Designing an antibody Fv against a BldC family regulator

A lone tryptophan sits in a helix of the target, a BldC family transcriptional regulator from Micrococcales. The site around it includes a short loop and a second helix rich in glutamate. Every structure and binding effect described here comes from computation, and none has been measured in a laboratory.

The target sequence is: MPQTPHPQLLTSGEVAEIFRVNPRTVRRWAEAGTLSSIRTVGGHFRYDRLEVENLLEGGREEQDPGA

The starting Fv is: VH: EVQLQQSGPELVRPGASMKISCKASGYTFTSHTMNWVKQSHGKNLEWIGLIRPFHGTTSYNQKFKGKATLTVDKSSSTAYMELLSLTSEDSAVYYCARMRLFGPYPLFGDYWGQGTTLTVSS VL: QAVVTQESALTTSPGETVTLTCRSSTGAITDGHNVNWVQEKPDHLFTGLIGGTSYRIPGVPARFSGSLIGDKAALTITGAQTEDEAIYFCALQYDMIAVFGGGTKLTVL

Folding the sequences together gives this model.
Amino acid sequence: MPQTPHPQLLTSGEVAEIFRVNPRTVRRWAEAGTLSSIRTVGGHFRYDRLEVENLLEGGREEQDPGA
Amino acid sequence: EVQLQQSGPELVRPGASMKISCKASGYTFTSHTMNWVKQSHGKNLEWIGLIRPFHGTTSYNQKFKGKATLTVDKSSSTAYMELLSLTSEDSAVYYCARMRLFGPYPLFGDYWGQGTTLTVSS
Amino acid sequence: QAVVTQESALTTSPGETVTLTCRSSTGAITDGHNVNWVQEKPDHLFTGLIGGTSYRIPGVPARFSGSLIGDKAALTITGAQTEDEAIYFCALQYDMIAVFGGGTKLTVL
């Protein structure tokens, strides 16, 4: 069976690069519940890559604001 | 078009449990957080909790822990809230409300369900 | 959990500018609170107005704006109209929770 070669967890900075926002914005999303966060042993926040990709695709589908 | 269709009004006895549904259509269900809100006496709003359908991740208002349980069925694009051990204090109108990410902005309640009236007879 | 306080009622007139405020018991409201404003009209008609503190939800009239003023969040209606008579709730979103204010009844005479 194929296995993913790496953990599918991203830092706030890595998510920020994907969306072209700053890391503070990613933390605001987590705090609003827009994106699930996972806390590491060290207390840092991590984000599931698949969920992040799903959020990105959902945003693209609705990126026509009509204005 | 985005729609959130909630289950109909319920009249229940104290001590019972019941589940309210919120059927989503017109968007990718797994990409958007669903919130649940209680409105008492046609006035006060209380946030009950949220669920991210992608993994089923939840967060609850401490007041509603043990009272409400949020779940989703991704195959039917439906969110559920189960309310346990009902009392007259649970009589209210309950709403689902979608959260959308638009650019950098989290938008609470860009679409709301029509509301589900729950009456718990004493 | 914070207590979020709003004016219980405000009265304005058509064409006037009115500002509704939202205050947290735990201190200043900041960008991290992701303030939302929601309008309730008769018969339980809820409409989201503002999210992310200042972003107008698509389709919402341009007369509505959100901001931070001092320690509070504010919803400003520039040139109020009679159809703006409604109840307005703020909600703070932080730490994966949301907290609603008590709502402001706006009367437009």

Numbering is sequential along each chain. Binder residues are marked VH or VL, and unmarked residues belong to the target. At the start, CDR-H3 lies against the tryptophan, Trp29, while CDR-H1 and CDR-H2 reach the loop around Gly33 and the acidic helix. Each round alters the baseline, meaning the best design so far.

Round 1 changes VH Arg100 to Gly and VL Met96 to Gly. The arginine forms a salt bridge and a hydrogen bond with Glu62, and the methionine bonds backbone to backbone with Glu31. Predicted affinity rises, and this becomes the baseline. VL Gly96 keeps the backbone bond, which needs no side chain, while VH Gly100 makes no lasting contact. VH Leu50 and VH Arg52 settle against Gly33, and the latter trades its links to Thr34 and Glu51 for a hydrogen bond to Ser36. These shifts do not clearly explain the gain.

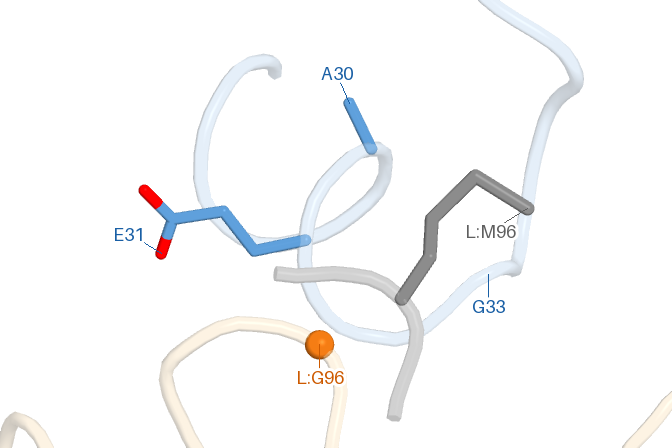
VL Met96 to Gly beside target Ala30, Glu31 and Gly33, with the old side chain gray, the new residue orange and the target blue. Only one of the repeated predictions is pictured each time, with dashes for its possible hydrogen bonds; the text goes by what most predictions agree on, which may be fewer bonds.

Round 2 changes VH Leu101 to Tyr, VH Gly103 to Asp, VH Tyr105 to Gln and VH Pro106 to Lys. The leucine rests on Trp29 and Leu55, the glycine grazes Trp29, the tyrosine meets Arg28, and the proline covers Arg28, Trp29 and Ala32. The variant scores far below the baseline and cannot be placed reliably on the target. Bringing bulk and charge to a largely nonpolar patch is a plausible cause.

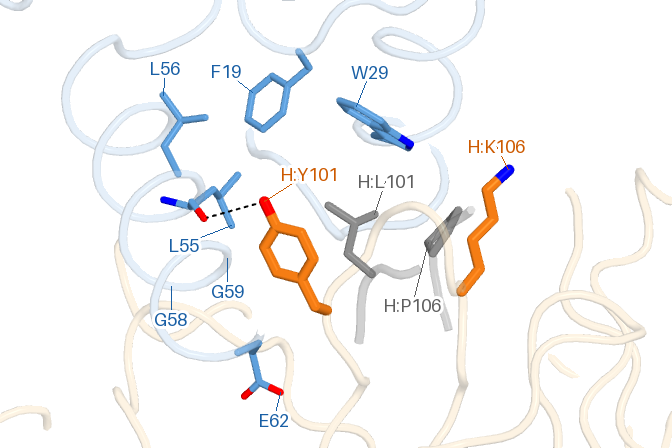
VH Leu101 to Tyr and VH Pro106 to Lys, with target Phe19, Trp29 and Leu55.

Round 3 takes VH Ser31 to Asn, VH His55 to Asn, VH Met99 to Asp and VH Leu101 to Ile. The serine hydrogen-bonds to Asn54 and the histidine to Asp48, while the methionine lies on Ala32 and Thr34 and the leucine on Trp29 and Leu55. Computed binding goes down sharply, and no dependable complex emerges. Burying aspartate against Ala32 could be costly, although its effect cannot be separated from the others.

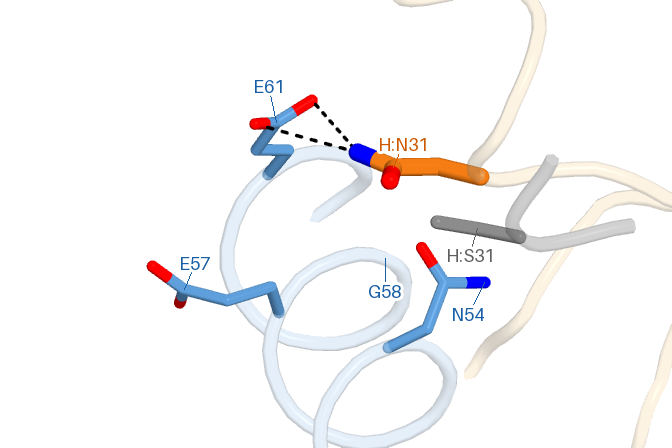
VH Ser31 to Asn near target Asn54, Glu57, Gly58 and Glu61.

In round 4, the substitutions are VH His55 to Arg, VH Met99 to Gln, VH Pro106 to Val and VL Gln93 to Leu. The histidine contacts Asp48 and Glu51, and the other three meet Ala32, the glutamine only lightly. This design ranks much lower, with its position on the target uncertain. Proline restrains a backbone, so its loss may change how CDR-H3 fits the helix.

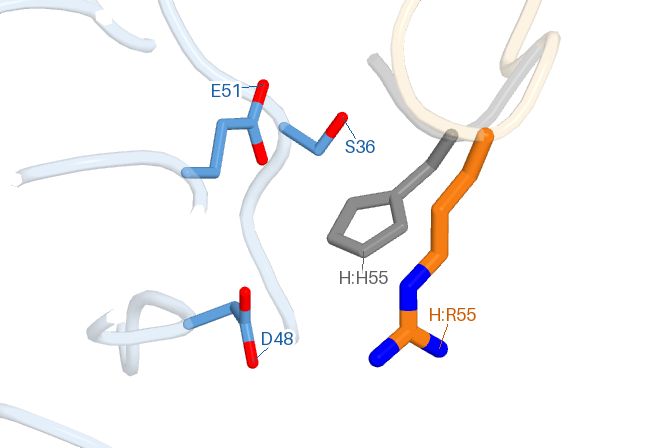
VH His55 to Arg, overlaid on the baseline pose, with target Ser36, Asp48 and Glu51.

Round 5 changes VH Tyr27 to Phe, VH Arg98 to Tyr, VH Leu101 to Pro and VH Pro104 to Leu. The tyrosine brushes Glu61 and Glu62, the arginine pairs with Glu62, the leucine covers Trp29 and Leu55, and the proline's backbone bonds to Trp29. Predicted affinity falls steeply. No trustworthy structure results, but tyrosine cannot supply the salt bridge, and a proline at a new position may bend the loop differently.

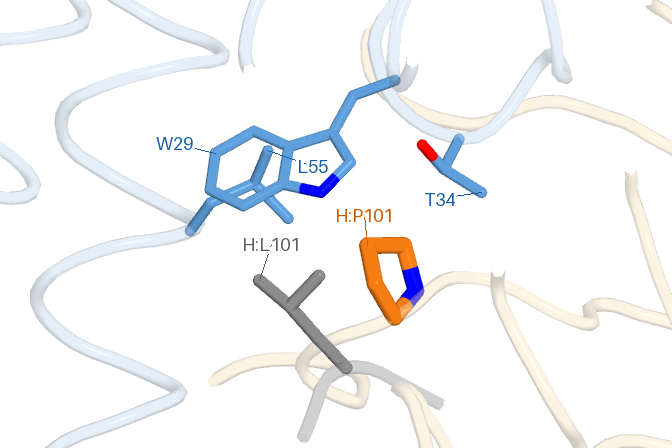
VH Leu101 to Pro beside target Trp29, Thr34 and Leu55.

Round 6 combines VH Tyr27 to Phe, VH Thr28 to Val, VH Leu50 to Gly and VH Phe54 to Lys. The tyrosine skims Glu61 and Glu62, the threonine hydrogen-bonds to Glu61, and the leucine touches Gly33. The phenylalanine lies across the target's Leu50, Glu51 and Asn54. The result scores well below the baseline, and its contacts are unresolved. Losing a hydroxyl and two nonpolar surfaces probably outweighs any attraction between lysine and the acidic helix.

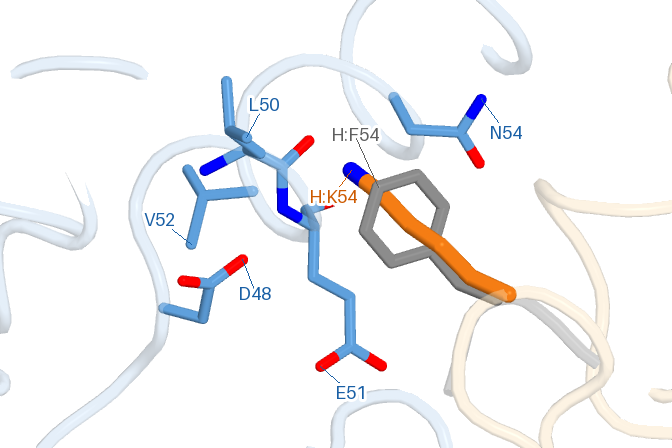
VH Phe54 to Lys, overlaid on the baseline pose, with target Leu50, Glu51 and Asn54.

Round 7 changes VH Gly100 to Arg and VL Ile97 to Leu. Neither old residue has a steady hold on the target. Computed binding goes down by a wide margin. The arginine regains its Glu62 contacts and the leucine grazes Glu31, but packing is lost between VH Thr33 and Gly33, VH Met99 and Thr34, and VH Pro106 and Trp29. That loosening may be the cost in this particular setting: a restored salt bridge has to be judged along with what moves around it.

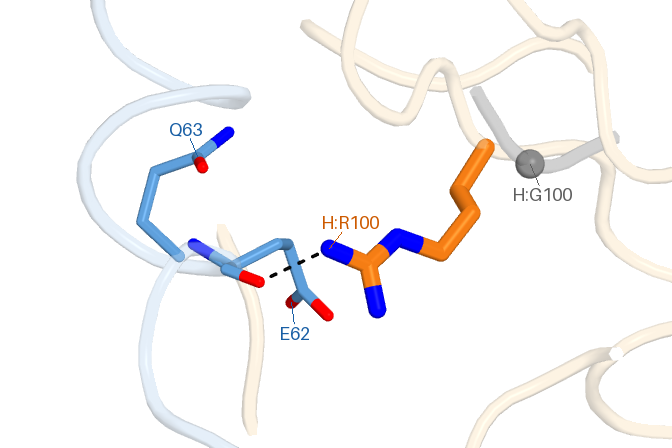
VH Gly100 to Arg near target Glu62 and Gln63.

Round 8 takes VH Leu50 to Ser, VH Arg52 to Tyr, VH His55 to Asn and VH Arg98 to Asn. The first two touch Gly33, with the arginine continuing along Leu35 and Ser36. The histidine bonds to Asp48, and VH Arg98 pairs with Glu62. The variant ranks far lower and has no reliable placement. Removing two positive charges opposite an acidic target is a likely contributor, as is disturbing the fit along its loop.

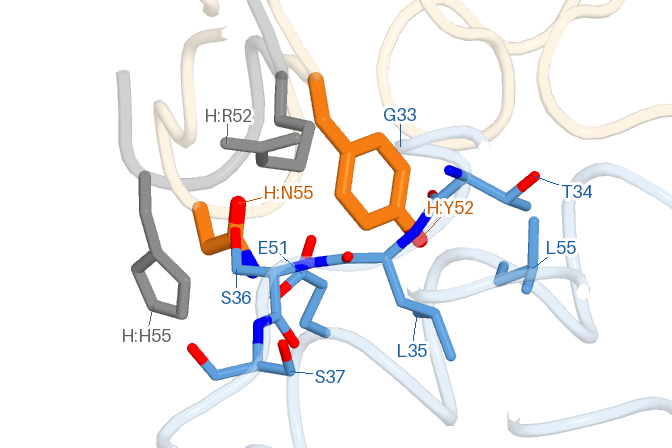
VH Arg52 to Tyr and VH His55 to Asn, overlaid on the baseline pose, with target Gly33, Leu35, Ser36 and Glu51.

Round 9 brings VH Thr30 to Ser, VH Arg98 to Gly, VH Leu101 to Val and VH Tyr105 to Phe. Their respective partners are Asn54, Glu62, the Trp29 and Leu55 patch, and Arg28. There is a large fall in predicted affinity, and the binding geometry is uncertain. Three substitutions look mild, yet valine may be too short for the patch, and the fourth removes a salt bridge.

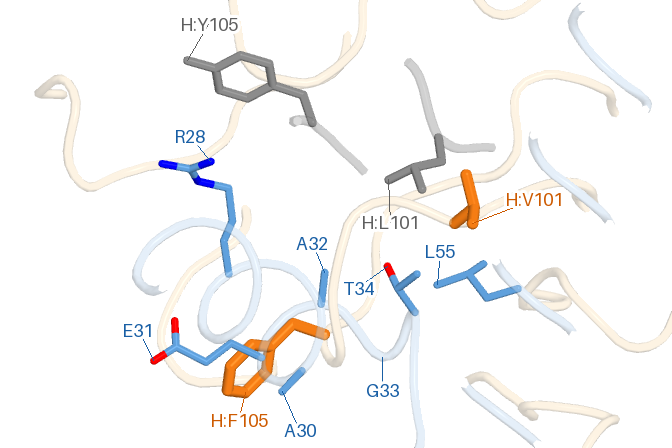
VH Leu101 to Val and VH Tyr105 to Phe, overlaid on the baseline pose, with target Arg28, Thr34 and Leu55.

Round 10 changes VH Ser31 to Asn, VH Thr33 to Ser, VH Thr57 to Ser and VH Pro106 to Gly. The first three hydrogen-bond to Asn54, Gly33 and Ser36 respectively, and the proline sits against Arg28, Trp29 and Ala32. The design scores far below the baseline, without a convincing complex. Serine retains threonine's hydroxyl, so lost packing and a floppier CDR-H3 are reasonable suspects, though the asparagine may also matter.

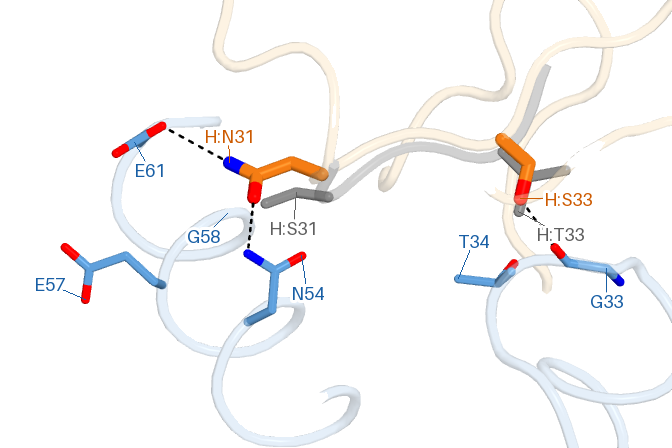
VH Ser31 to Asn and VH Thr33 to Ser, with target Gly33, Thr34 and Asn54.

Round 11 combines VH Met99 to Gln, VH Gly100 to Arg, VL Gly32 to Asp and VL Gly96 to Asn. The methionine lies on Ala32 and Thr34. Of the glycines, only VL Gly96 has a steady contact, its backbone bond to Glu31. Computed binding goes up, and all four substitutions enter the baseline.

VH Gln99 now hydrogen-bonds to the backbone of Ala32, VL Asp32 forms salt bridges with Arg24 and Arg28, and VL Asn96 keeps the Glu31 bond. VH Arg100 merely brushes Gly59 and Gln63. The new polar pairings plausibly account for the gain, though none is tested alone. Both VH substitutions appeared earlier in lower-ranking designs, which shows how little a group's result says about each member.

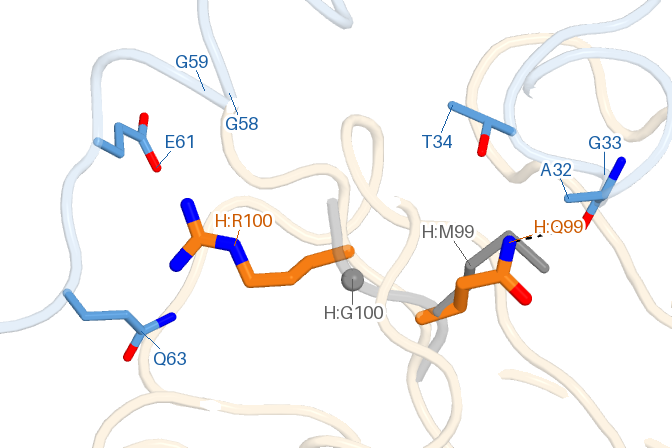
VH Met99 to Gln and VH Gly100 to Arg, with target Ala32, Thr34, Gly59 and Gln63.

Round 12 changes VH Ser31 to Arg, VH His32 to Leu, VL Asp32 to Glu and VL Tyr94 to Arg. The serine bonds to Asn54 and the aspartate pairs with Arg24 and Arg28, while the histidine and tyrosine lightly touch Gly58 and Glu31 respectively. This variant ranks much lower. VH Arg31 reaches Glu61 but gives up the hydrogen bonds to Asn54, and VH Leu32 finds no partner. VL Glu32 and VL Arg94 only graze Glu31. The lost bridges to the target's arginines may matter, suggesting that side-chain length counts as well as charge.

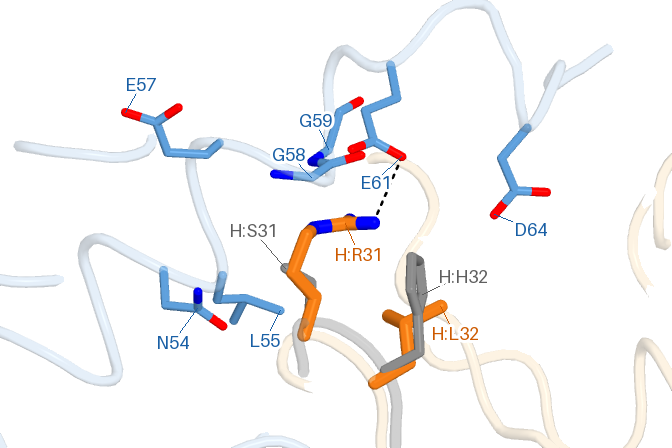
VH Ser31 to Arg and VH His32 to Leu, with target Asn54, Gly58 and Glu61.

In round 13, the substitutions are VH His55 to Tyr, VH Gln99 to Lys, VH Asp110 to His and VL Asn96 to Ile. The histidine contacts Asp48 and Glu51, the glutamine bonds to Ala32, the aspartate has no steady partner, and the asparagine bonds to Glu31. Predicted affinity falls a long way. The tyrosine and lysine preserve their predecessors' hydrogen bonds, but the tyrosine leaves Glu51, and VL Ile96 exchanges the Glu31 bond for packing on Ala32. The bond from VH Pro104 to Trp29 and packing on Ser36 also disappear, so scattered losses probably add up.

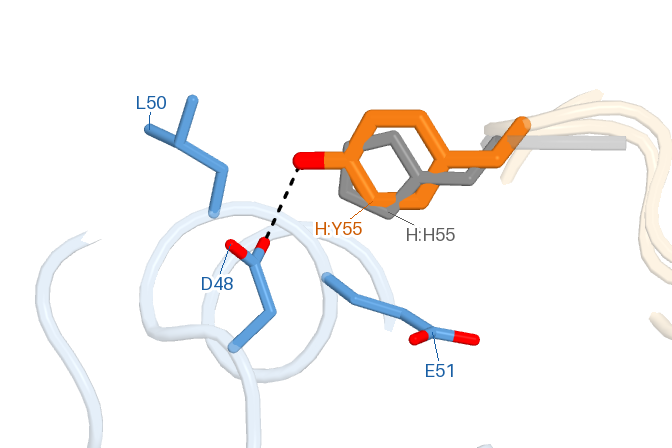
VH His55 to Tyr beside target Asp48, Leu50 and Glu51.

Round 14 takes VH His32 to Lys, VH Pro104 to Gly, VL Tyr55 to Ile and VL Ile97 to Leu. The histidine skims Gly58, the proline's backbone bonds to Trp29, the tyrosine makes no lasting contact, and the isoleucine brushes Glu31. The design scores above the baseline and replaces it.

VH Lys32 bonds to the backbone of Gly58 and forms a salt bridge with Glu62. VH Gly104 keeps the Trp29 bond, while VH Phe102 and VH Gly103 now reach Asp64. The VL substitutions add no contacts, and VH Ser31 loses its side-chain bonds to Asn54. Lysine's reach and charge, together with a more pliable CDR-H3, offer a likely explanation, but their shares are unknown.

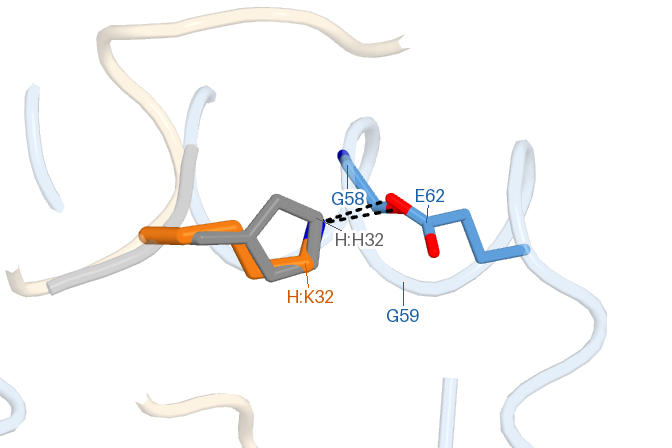
VH His32 to Lys near target Gly58, Gly59 and Glu62.

Round 15 changes VH Arg52 to Lys and VH Leu101 to Phe. The arginine lies along Gly33, Leu35 and Ser36, and the leucine fits among Trp29, Thr34 and Leu55. Computed binding goes down heavily, leaving no dependable model of the contacts. Charge and nonpolar character are both conserved, which points toward shape: lysine lacks arginine's flat end, and phenylalanine may be too large.

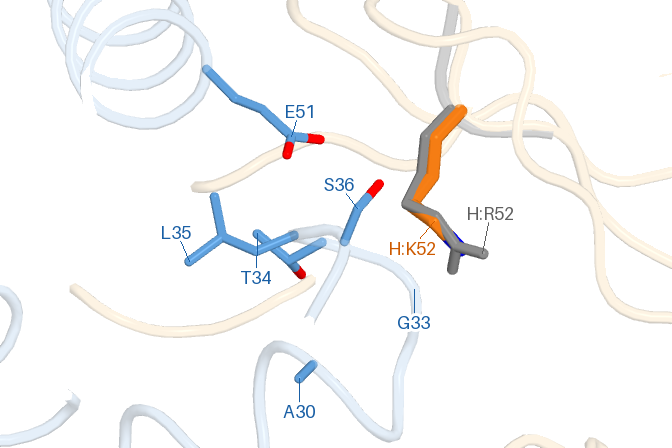
VH Arg52 to Lys beside target Gly33, Leu35, Ser36 and Glu51.

Round 16 changes VH Ser31 to Leu and VH Pro106 to Glu. The serine sits against Asn54 and bonds to it through its backbone, and the proline rests on Trp29 and Ala32. The variant ranks far lower and cannot be positioned with confidence. Leucine may crowd Asn54, while glutamate would put a charge on a nonpolar surface.

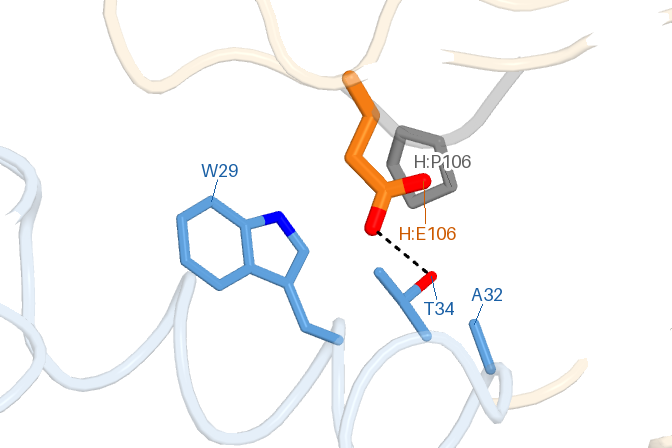
VH Pro106 to Glu near target Trp29, Ala32 and Thr34.

The best design overall comes from round 14, and its predicted affinity is far above that of the starting Fv. It differs by VH Lys32, VH Gln99, VH Gly104, VL Asp32, VL Ile55, VL Asn96 and VL Leu97, with VH position 100 back at arginine.

Its sequence is: VH: EVQLQQSGPELVRPGASMKISCKASGYTFTSKTMNWVKQSHGKNLEWIGLIRPFHGTTSYNQKFKGKATLTVDKSSSTAYMELLSLTSEDSAVYYCARQRLFGGYPLFGDYWGQGTTLTVSS VL: QAVVTQESALTTSPGETVTLTCRSSTGAITDDHNVNWVQEKPDHLFTGLIGGTSIRIPGVPARFSGSLIGDKAALTITGAQTEDEAIYFCALQYDNLAVFGGGTKLTVL

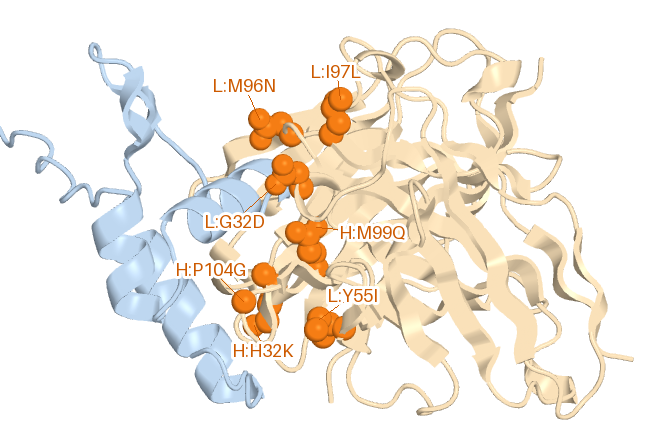
The whole final complex, with the target pale blue, the binder pale orange and side chains that differ from the start as orange spheres.

Against this target, the predictions favor a compact nonpolar center, with VH Leu101 and VH Pro106 on Trp29 and a backbone hydrogen bond from VH position 104. Along the target's Glu31 to Ser36 stretch, they favor hydrogen bonds from VH Thr33, VH Thr57, VH Gln99, VL Gln93 and the backbone of VL position 96, with VH Arg52 lying against the loop. Around Asp48, Glu51 and Asn54, the preferred residues are the rings of VH Phe54 and VH His55 and the small side chains of VH Thr30 and VH Ser31. Matched charges flank the center: VH Lys32 and VH Arg98 face Glu62, and VL Asp32 faces Arg28.

The predictions argue against resizing or charging the residues on Trp29, enlarging VH Ser31, and replacing VH Arg52, VH His55 or VH Arg98. Because every substitution is tried alongside others, these are patterns across designs, and the effect of each one alone remains an inference.